# Tuning an antibody Fv against a phosphopantetheine-binding protein

The target is a phosphopantetheine-binding protein from Alteromonadaceae.

Target sequence: MNNEQTLKTVITRLILEIAPEADIESLDPNEDFREELDLDSIDFMNLLEAVNLETGVTISESDYDQVNTLQSMIEYIESKK

Starting Fv, numbered sequentially along each chain: VH: QVQLQESGPGLVKPSETLSLTCTVSGFLDTSDDKHWVRQAPGKGLEWLGVILPNGKTHYNTPFTSRLTISVDTSKNQFSLKLSSVTAADTAVYYCARITSTKEAHWGQGTLVTVSS VL: EIVLTQSPDFQSVTPKEKVTITCRASQSVSRFLHWYQQKPDQSPKLLIKHASKLVSGIPSRFSGSGSGTDFTLTINSLEAEDAATYYCQQVDSLPYTFGQGTKLEIK

The predicted pose of the binder on its target:
């Protein structure tokens, strides 16, 4: 499993821990996943904290608009490793 | 089944600190968001703030200098302190928890009156 | 801060009628809007989450619609126990905010 597939698996697992009702299977990785998965502002903040704990990458509030899709979040994390 | 109950003094003098505790019965899920909301007599609901599972807090703008929300996981409690109260802080205070599936569990509310 | 304005402030209604309450946000909140019911001397009760999703255990006569800035709560056939004050709440942006409330009374 390549690093991108590993990150995709990690992020989708974390999303389901934060929002168990999220429809991950229908998610377009290039669409804004907050709206697609009904993640409110607290859900999103909890997700970013979980990503930090799992990957060691901190996503600052100034960068939130750079990580609003599954694909952009993967790319962000890869760029900071 | 989760139940929440607010407790604390019903009367607080002006300029003092209002202090309330929310006790959560049943199994405490530390991943829930823990909120405080108040309602002045005859008025609408006002969101005060939240403490997240990681311990970070977010407060409504008028309260950022006066409000402290904290959690004591060993007692299944979370608390509110509002300093420098005035009569405008007289309200029914509610604690609430929001689960990951967006189920909302509210306490029954407790009236706090700020008066000399 | 996102201001939510409900309409009407007050409505006197007859059982069995269809009732519509609106909520307008000062900026888009996408679908991140909840509806609460509050009966006298009771805590608020969540009815609708994310604009249109009915909470488990809530009667199907309640429904919600809208996205962006304009939202509607509908009670399709009013029951006497539906007399209460209804609040919208946005959860798009902190600080979370409530509308001013809509009080429904039975004629």
């Amino acid at each position: 499993m390549n690093n991108e597939q590993t990150l995709k698996t990690v992020i989708t697992r974390l999303i389901l821990e934060i929002a168990p009702e999220a429809d991950i299977e229908s998610l377009d990785p290039n669409e804004d996943f907050r709206e697609e998965l009904d993640l409110d502002s607290i859900d999103f903040m909890n997700l970013l904290e979980a990503v930090n704990l799992e990957t060691g990458v901190t996503i600052s509030e100034s960068d939130y608009d750079q990580v609003n899709t599954l694909q952009s979040m993967i790319e962000y994390i890869e760029s900071k490793k | 089944q989760v139940q929440l109950q607010e407790s604390g003094p019903g009367l607080v003098k002006p300029s003092e600190t209002l202090s309330l505790t929310c006790t959560v019965s049943g199994f405490l899920d530390t991943s829930d968001d823990k909120h405080w909301v108040r309602q002045a007599p005859g008025k609408g609901l006002e969101w005060l703030g939240v403490i997240l599972p990681n311990g970070k807090t977010h407060y409504n703008t008028p309260f950022t200098s006066r409000l402290t929300i904290s959690v004591d996981t060993s007692k299944n409690q979370f608390s509110l302190k509002l300093s420098s109260v005035t009569a405008a802080d007289t309200a029914v205070y509610y604690c609430a928890r929001i689960t990951s599936t967006k189920e909302a569990h509210w306490g029954q509310g407790t009236l706090v009156t700020v008066s000399s | 801060e996102i201001v939510l304005t409900q309409s009407p402030d007050f409505q006197s209604v007859t059982p069995k009628e269809k009732v519509t309450i609106t909520c307008r946000a000062s900026q888009s909140v996408s679908r991140f809007l909840h509806w609460y019911q509050q009966k006298p001397d009771q805590s608020p009760k969540l009815l609708i989450k994310h604009a249109s999703k009915l909470v488990s255990g809530i009667p199907s006569r309640f429904s919600g619609s809208g996205s962006g800035t304009d939202f509607t709560l509908t009670i399709n056939s009013l029951e006497a126990e539906d007399a209460a004050t209804y609040y919208c709440q946005q959860v798009d942006s902190l600080p979370y905010t409530f509308g001013q409330g809509t009080k429904l009374e039975i004629k």

All structures here are computed models of the antibody with its target, and every binding outcome is a prediction drawn from them rather than a measurement.

## Design 1

Problem: What happens when CDR-L3 takes two mutations, light D92Y and Y96F?

Solution: Predicted binding stays about the same, and the starting Fv remains the working design. Light Tyr92 gives up the aspartate's salt bridge to target Arg34 but keeps the backbone hydrogen bond. Light Phe96 still rests against target Ile42, though without a hydroxyl it cannot hydrogen-bond to target Ser41. Neither lost bond seems essential here.

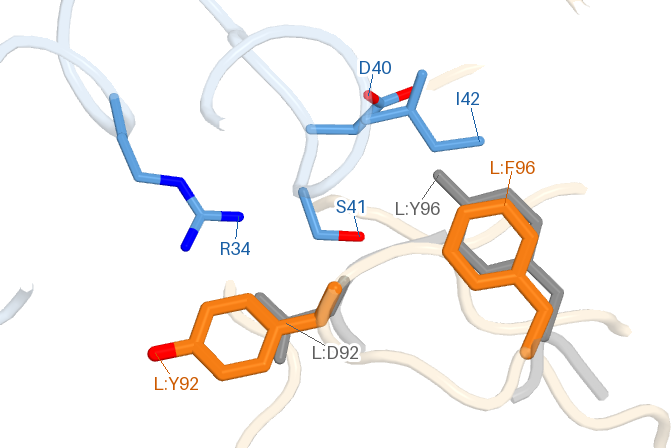
Light Y96F and D92Y, with old side chains in gray, new ones in orange, and target Arg34, Asp40, Ser41 and Ile42 in blue. The close-ups each come from a single predicted structure, whose polar contacts are dashed; only those that persist from model to model count as bonds in the text.

## Design 2

Problem: How does the same loop respond to two rings, light V91Y and S93H?

Solution: This design is predicted to bind worse and is set aside. Light Tyr91 contacts target Asp40 as valine did, but its backbone no longer hydrogen-bonds to that of target Ser41. Light position 93 only grazes Ser41 with either side chain. The bulky tyrosine may shift the loop, although the pair cannot separate the two effects.

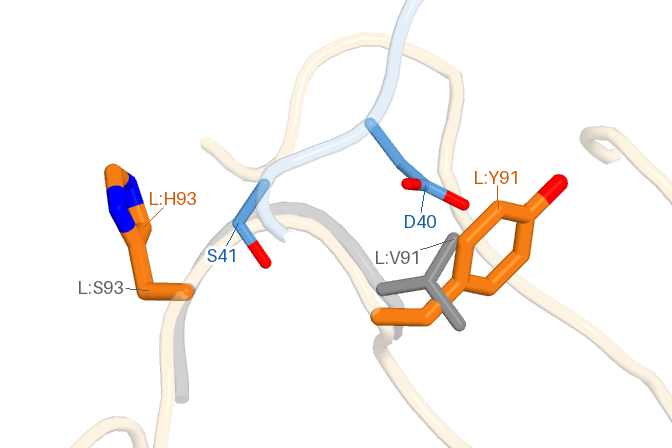
Light V91Y and S93H beside target Asp40 and Ser41.

## Design 3

Problem: Light S30R adds a positive charge to CDR-L1. What does that do on an acidic target?

Solution: It makes little difference to predicted binding, so serine stays. The arginine trades a hydrogen bond with target Glu35 for a salt bridge with target Asp32. It also approaches the positive target Arg34, which loses its salt bridge to light Asp92. The gains and costs plausibly cancel.

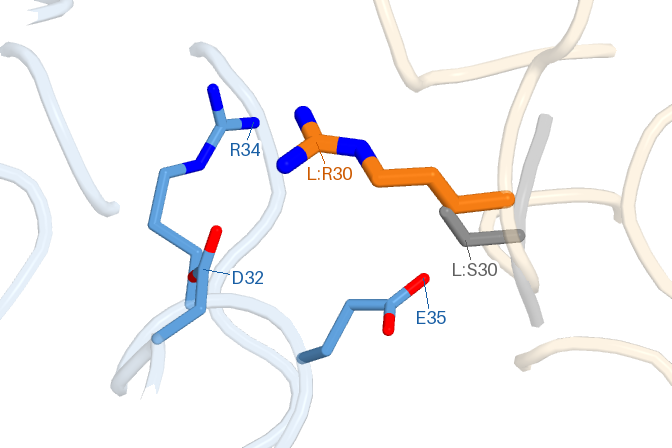
Light S30R with target Asp32, Arg34 and Glu35.

## Design 4

Problem: What follows from pairing heavy K102L in CDR-H3 with light R31T in CDR-L1?

Solution: The pair is predicted to impair binding and is dropped. In the working design, heavy Lys102 forms salt bridges with target Asp40 and Asp43, while light Arg31 pairs with target Asp38 and hydrogen-bonds to the backbone of target Glu35. Removing two positive charges from this acidic patch may be too costly, but the variant cannot be placed reliably, so its contacts are unknown.

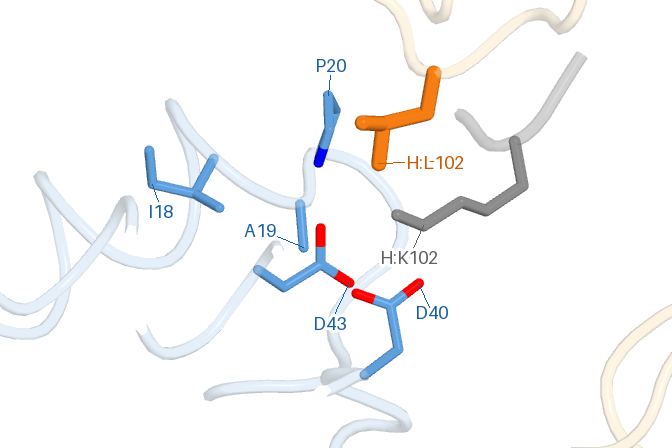
Heavy K102L, laid onto the earlier design's pose, near target Pro20, Asp40 and Asp43.

## Design 5

Problem: How does the Fv fare with heavy L52E in CDR-H2 and light K53Y in CDR-L2?

Solution: It is predicted to bind far worse, and neither mutation is kept. Heavy Leu52 had touched target Ile42, and light Lys53 had formed a salt bridge with target Glu21. The model settles on no trustworthy arrangement for the variant. An acid beside a hydrophobic residue on a negative target could be unfavorable, as could losing the lysine.

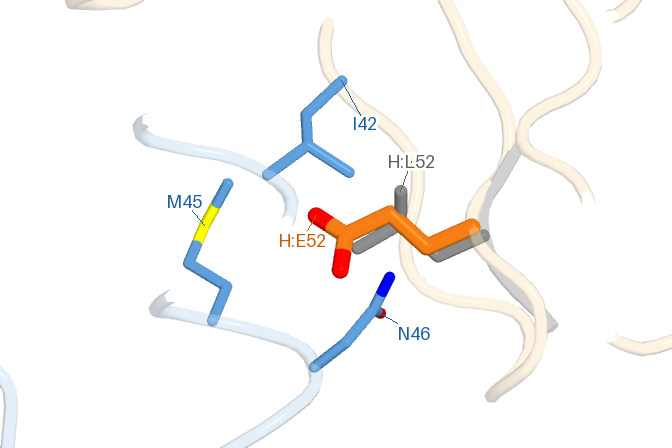
Heavy L52E, superimposed on the earlier design's pose, with target Ile42, Met45 and Asn46.

## Design 6

Problem: Light L94I moves a side-chain branch in CDR-L3. Does that matter?

Solution: Predicted binding is essentially unchanged, and leucine is retained. Both isomers lie against target Ile42 and Met45, suggesting that this hydrophobic helix face accepts either shape.

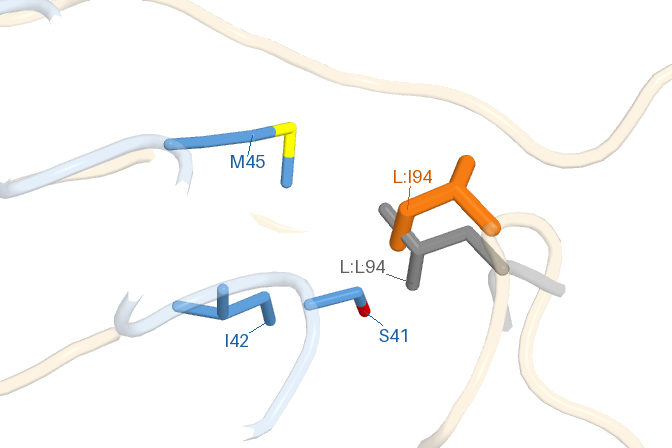
Light L94I next to target Ser41, Ile42 and Met45.

## Design 7

Problem: What comes of enlarging a CDR-L3 aromatic with light Y96W?

Solution: This mutation is predicted to improve binding and enters the working design. Tryptophan preserves tyrosine's hydrogen bond to target Ser41 and its contact with Ile42, and also reaches Asp40. The broader ring probably covers the start of this helix more fully while still offering a hydrogen-bond donor. Elsewhere, the light Val91 backbone gains another bond to target Ser41, heavy Asn54 and Lys56 make polar contacts with target Glu49, and heavy Leu52 leaves target Ile42.

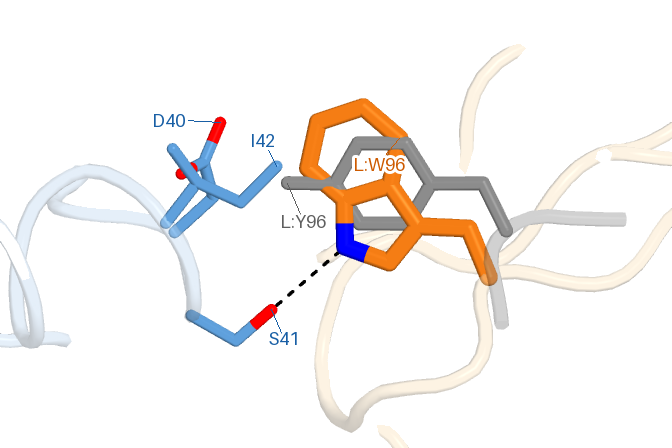
Light Y96W with target Asp40, Ser41 and Ile42.

## Design 8

Problem: What is the effect of two new tyrosines, light K53Y and V91Y?

Solution: Together they are predicted to impair binding, so the working design stands. Light Lys53, now paired with target Asp38, gives way to a tyrosine with no lasting partner. Light Tyr91 stays on target Asp40 but loses both backbone hydrogen bonds to target Ser41. Light Asp92 picks up similar bonds, apparently without making up the difference.

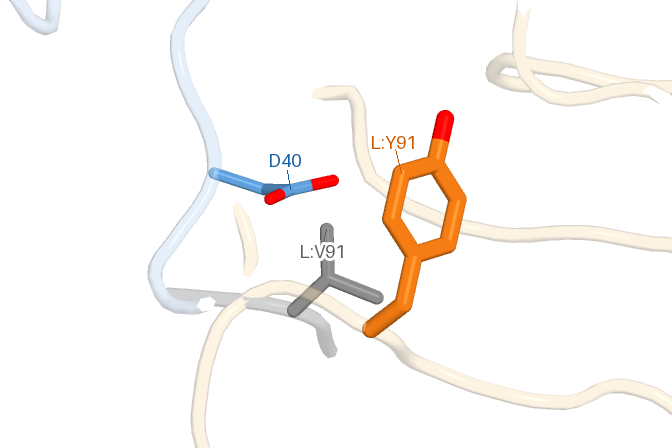
Light V91Y beside target Asp40.

## Design 9

Problem: Heavy K102N and light V91T put small polar residues in both CDR3 loops. What results?

Solution: The design is predicted to bind about as well and is not adopted. Light Thr91, close to valine in shape, keeps the contact with target Asp40 and both bonds to Ser41. Heavy Asn102 loses the salt bridges to target Asp40 and Asp43 and scarcely reaches them. The contacts do not explain why this costs so little, but it cautions against blaming design 4 on the lysine alone.

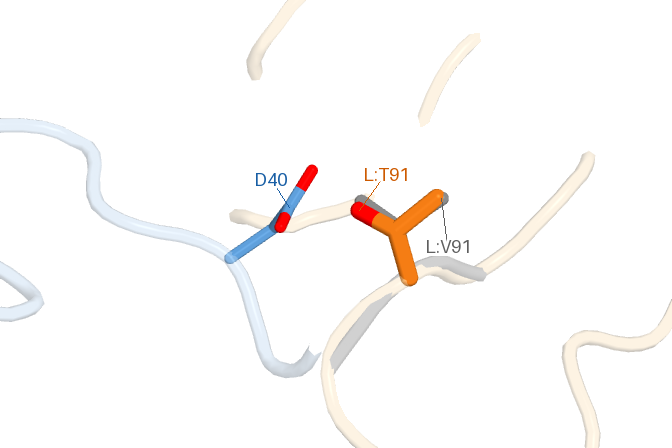
Light V91T beside target Asp40.

## Design 10

Problem: What if a CDR-L3 acid grows by one carbon through light D92E?

Solution: No clear change in binding is predicted, and aspartate stays. Glutamate loses both the salt bridge and the backbone hydrogen bond to target Arg34 and merely brushes target Ser41. Those links may contribute little overall, as is common when water competes for polar groups.

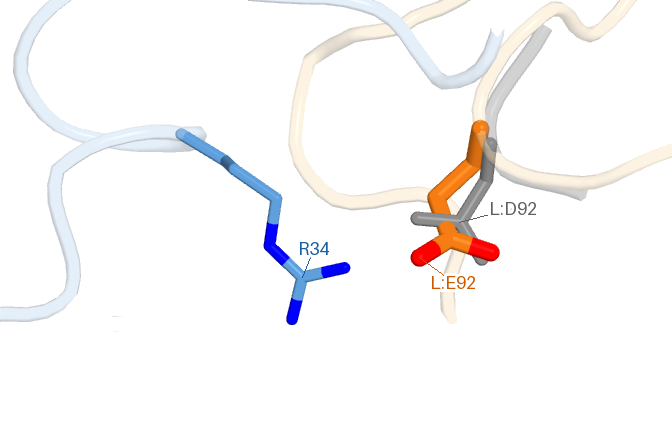
Light D92E near target Arg34.

## Design 11

Problem: How does light V91Y behave on its own?

Solution: Alone, it is predicted to bind worse and is rejected. Contact with target Asp40 persists, but both backbone bonds from light position 91 to target Ser41 disappear. Light Trp96 also loses target Asp40 and Ser41, while light Asp92 gains one bond to that serine. Since threonine was tolerated in design 9, the likely trouble is a large ring pushing the loop out of place.

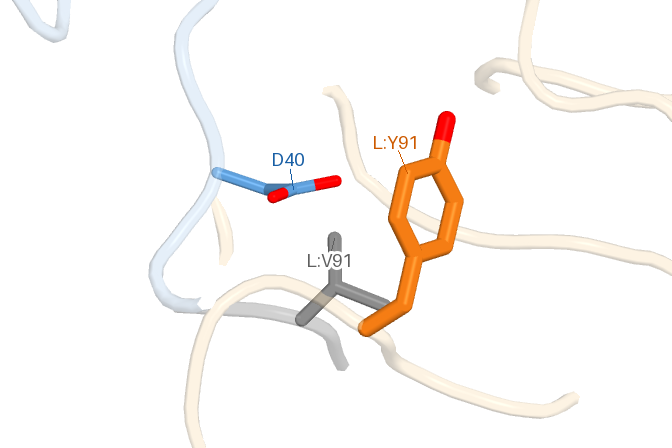
The single mutation light V91Y with target Asp40.

## Design 12

Problem: Light F32W enlarges a CDR-L1 ring while light W96H shrinks one in CDR-L3. Where does the balance fall?

Solution: Predicted binding comes out about level, and neither is carried forward. Light Trp32 keeps phenylalanine's contacts with target Glu35 and the Asp38 to Asp40 loop, adding Arg34 and a hydrogen bond to Asp38. Light His96 holds target Ser41 and Ile42 but loses Asp40. A gain at one site could be masking a loss at the other.

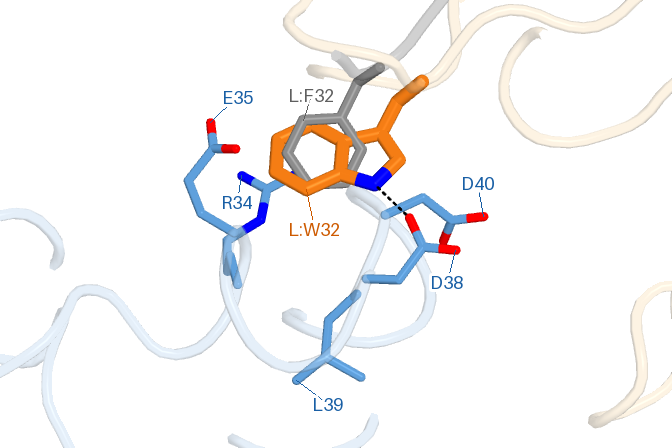
Light F32W with target Arg34, Glu35, Asp38, Leu39 and Asp40.

## Design 13

Problem: What does light D92Y do without a partner mutation?

Solution: It leaves predicted binding much as it was, so the working design is unchanged. The backbone hydrogen bond to target Arg34 survives and the salt bridge goes. Along with designs 1 and 10, this suggests that the salt bridge is dispensable.

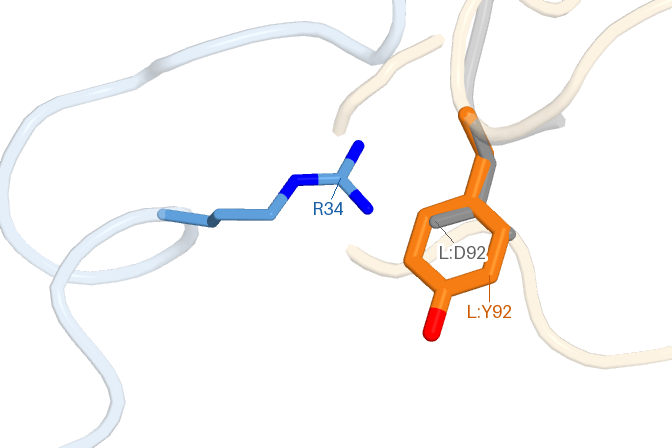
Light D92Y near target Arg34.

## Design 14

Problem: What happens when heavy N54F in CDR-H2 accompanies the reversion light W96Y?

Solution: The combination is predicted to bind about equally well and is not kept. Heavy Phe54 exchanges a hydrogen bond to target Glu49 for wider packing across Glu49, Ala50 and Leu53. Light Tyr96 loses target Asp40, retains Ser41 and Ile42, and adds a bond to the Ile42 backbone. Because tryptophan outranked tyrosine earlier, phenylalanine may be offsetting the reversion.

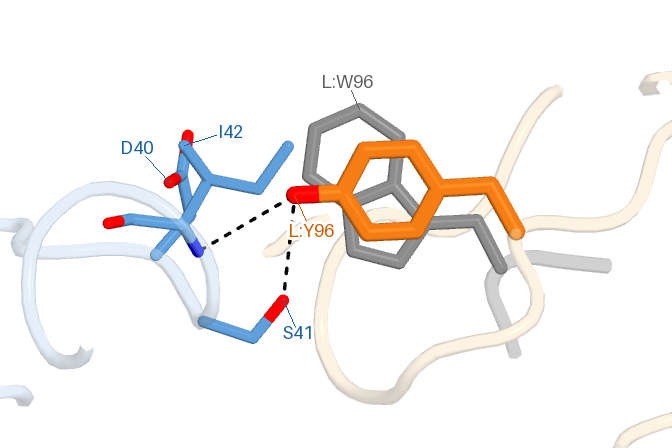
Light W96Y with target Asp40, Ser41 and Ile42.

## Design 15

Problem: With light Trp96 now nearby, how does light L94I fare?

Solution: Once more, binding is predicted to hold steady, and leucine remains. Either residue covers target Ile42 and Met45, so hydrophobic character seems to count for more than the position of the branch.

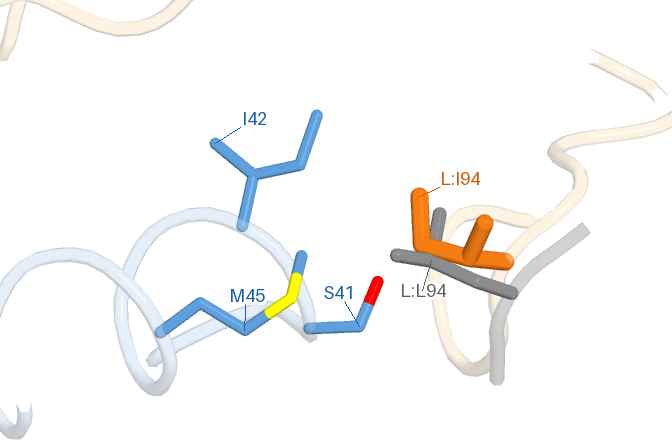
Light L94I alongside target Ser41, Ile42 and Met45.

## Design 16

Problem: What do heavy D33N in CDR-H1 and light R31K in CDR-L1 do together?

Solution: They are predicted to improve binding, and both join the working design. Heavy Asn33 keeps aspartate's contact with target Ile42 and its hydrogen bond to Asn46, without placing a negative charge near target Asp43. Light Arg31 had no stable contact in the preceding working design, whereas lysine bonds to the backbone of target Glu35 and forms a salt bridge with Asp38. Less repulsion, added attraction or both could be responsible.

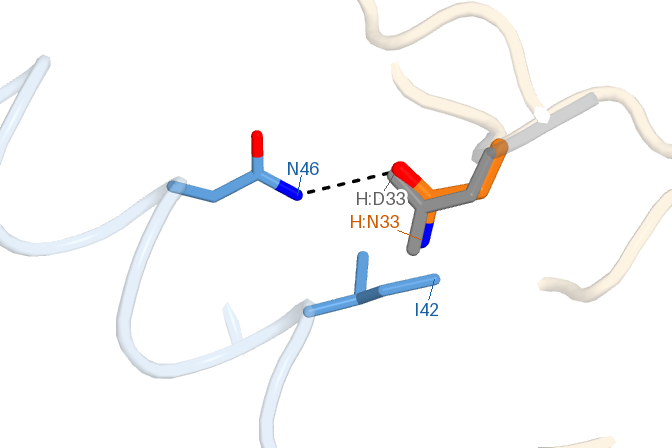
Heavy D33N with target Ile42 and Asn46.

## Design 17

Problem: Heavy N54L replaces an amide with a hydrocarbon of similar size. What is the outcome?

Solution: The Fv is predicted to bind better and becomes the working design. Heavy Leu54 gives up the hydrogen bond to target Glu49 and lies along the target helix at Glu49, Ala50 and Leu53. Nearby, heavy Leu52 gains contacts with target Met45 and Asn46, though light Trp96 slips off target Asp40. Burying nonpolar surface probably outweighs the lost bond, which also fits phenylalanine's behavior in design 14.

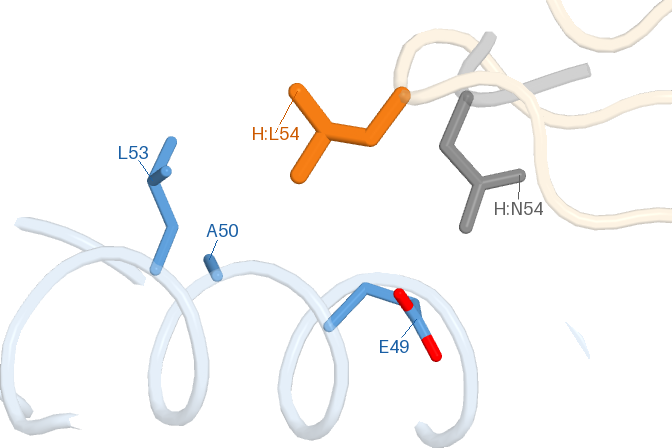
Heavy N54L with target Glu49, Ala50 and Leu53.

## The resulting Fv

The best design overall is design 17, carrying heavy D33N and N54L with light R31K and Y96W. It is predicted to bind far better than the start, and its interface is modeled with confidence.

Final sequence: VH: QVQLQESGPGLVKPSETLSLTCTVSGFLDTSDNKHWVRQAPGKGLEWLGVILPLGKTHYNTPFTSRLTISVDTSKNQFSLKLSSVTAADTAVYYCARITSTKEAHWGQGTLVTVSS VL: EIVLTQSPDFQSVTPKEKVTITCRASQSVSKFLHWYQQKPDQSPKLLIKHASKLVSGIPSRFSGSGSGTDFTLTINSLEAEDAATYYCQQVDSLPWTFGQGTKLEIK

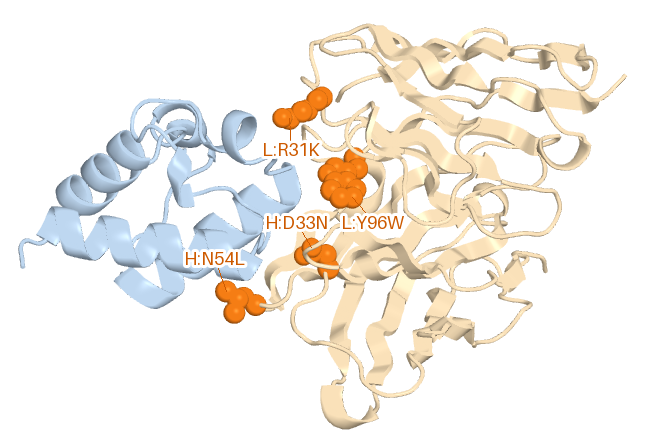
The whole final complex, with the target in pale blue, the binder in pale orange and side chains that differ from the start as orange spheres.

## What this target wants from a binder

The predictions favor a close fit of CDR-L3 around target Ser41 and Ile42. That means a compact residue at light 91, valine or possibly threonine, whose backbone can reach the serine, and tryptophan at light 96. Light 94 accepts leucine or isoleucine, while light 92 tolerates aspartate, glutamate or tyrosine.

Along the target helix from Met45 to Leu53, the models favor hydrophobic cover from leucines at heavy 52 and 54, with heavy Lys56 pairing with target Glu49. Around the acidic stretch from target Glu35 to Asp43, the preferred combination has an aromatic at light 32, lysines at light 31 and 53, and neutral asparagine at heavy 33. Heavy Lys102 complements that patch too, although its salt bridges appear replaceable.

The clearest thing to avoid is a bulky tyrosine at light 91. On the less certain evidence of paired mutations, the predictions also disfavor stripping the positive charges from heavy 102 and light 31 together, and especially adding an acid at heavy 52 while removing light Lys53.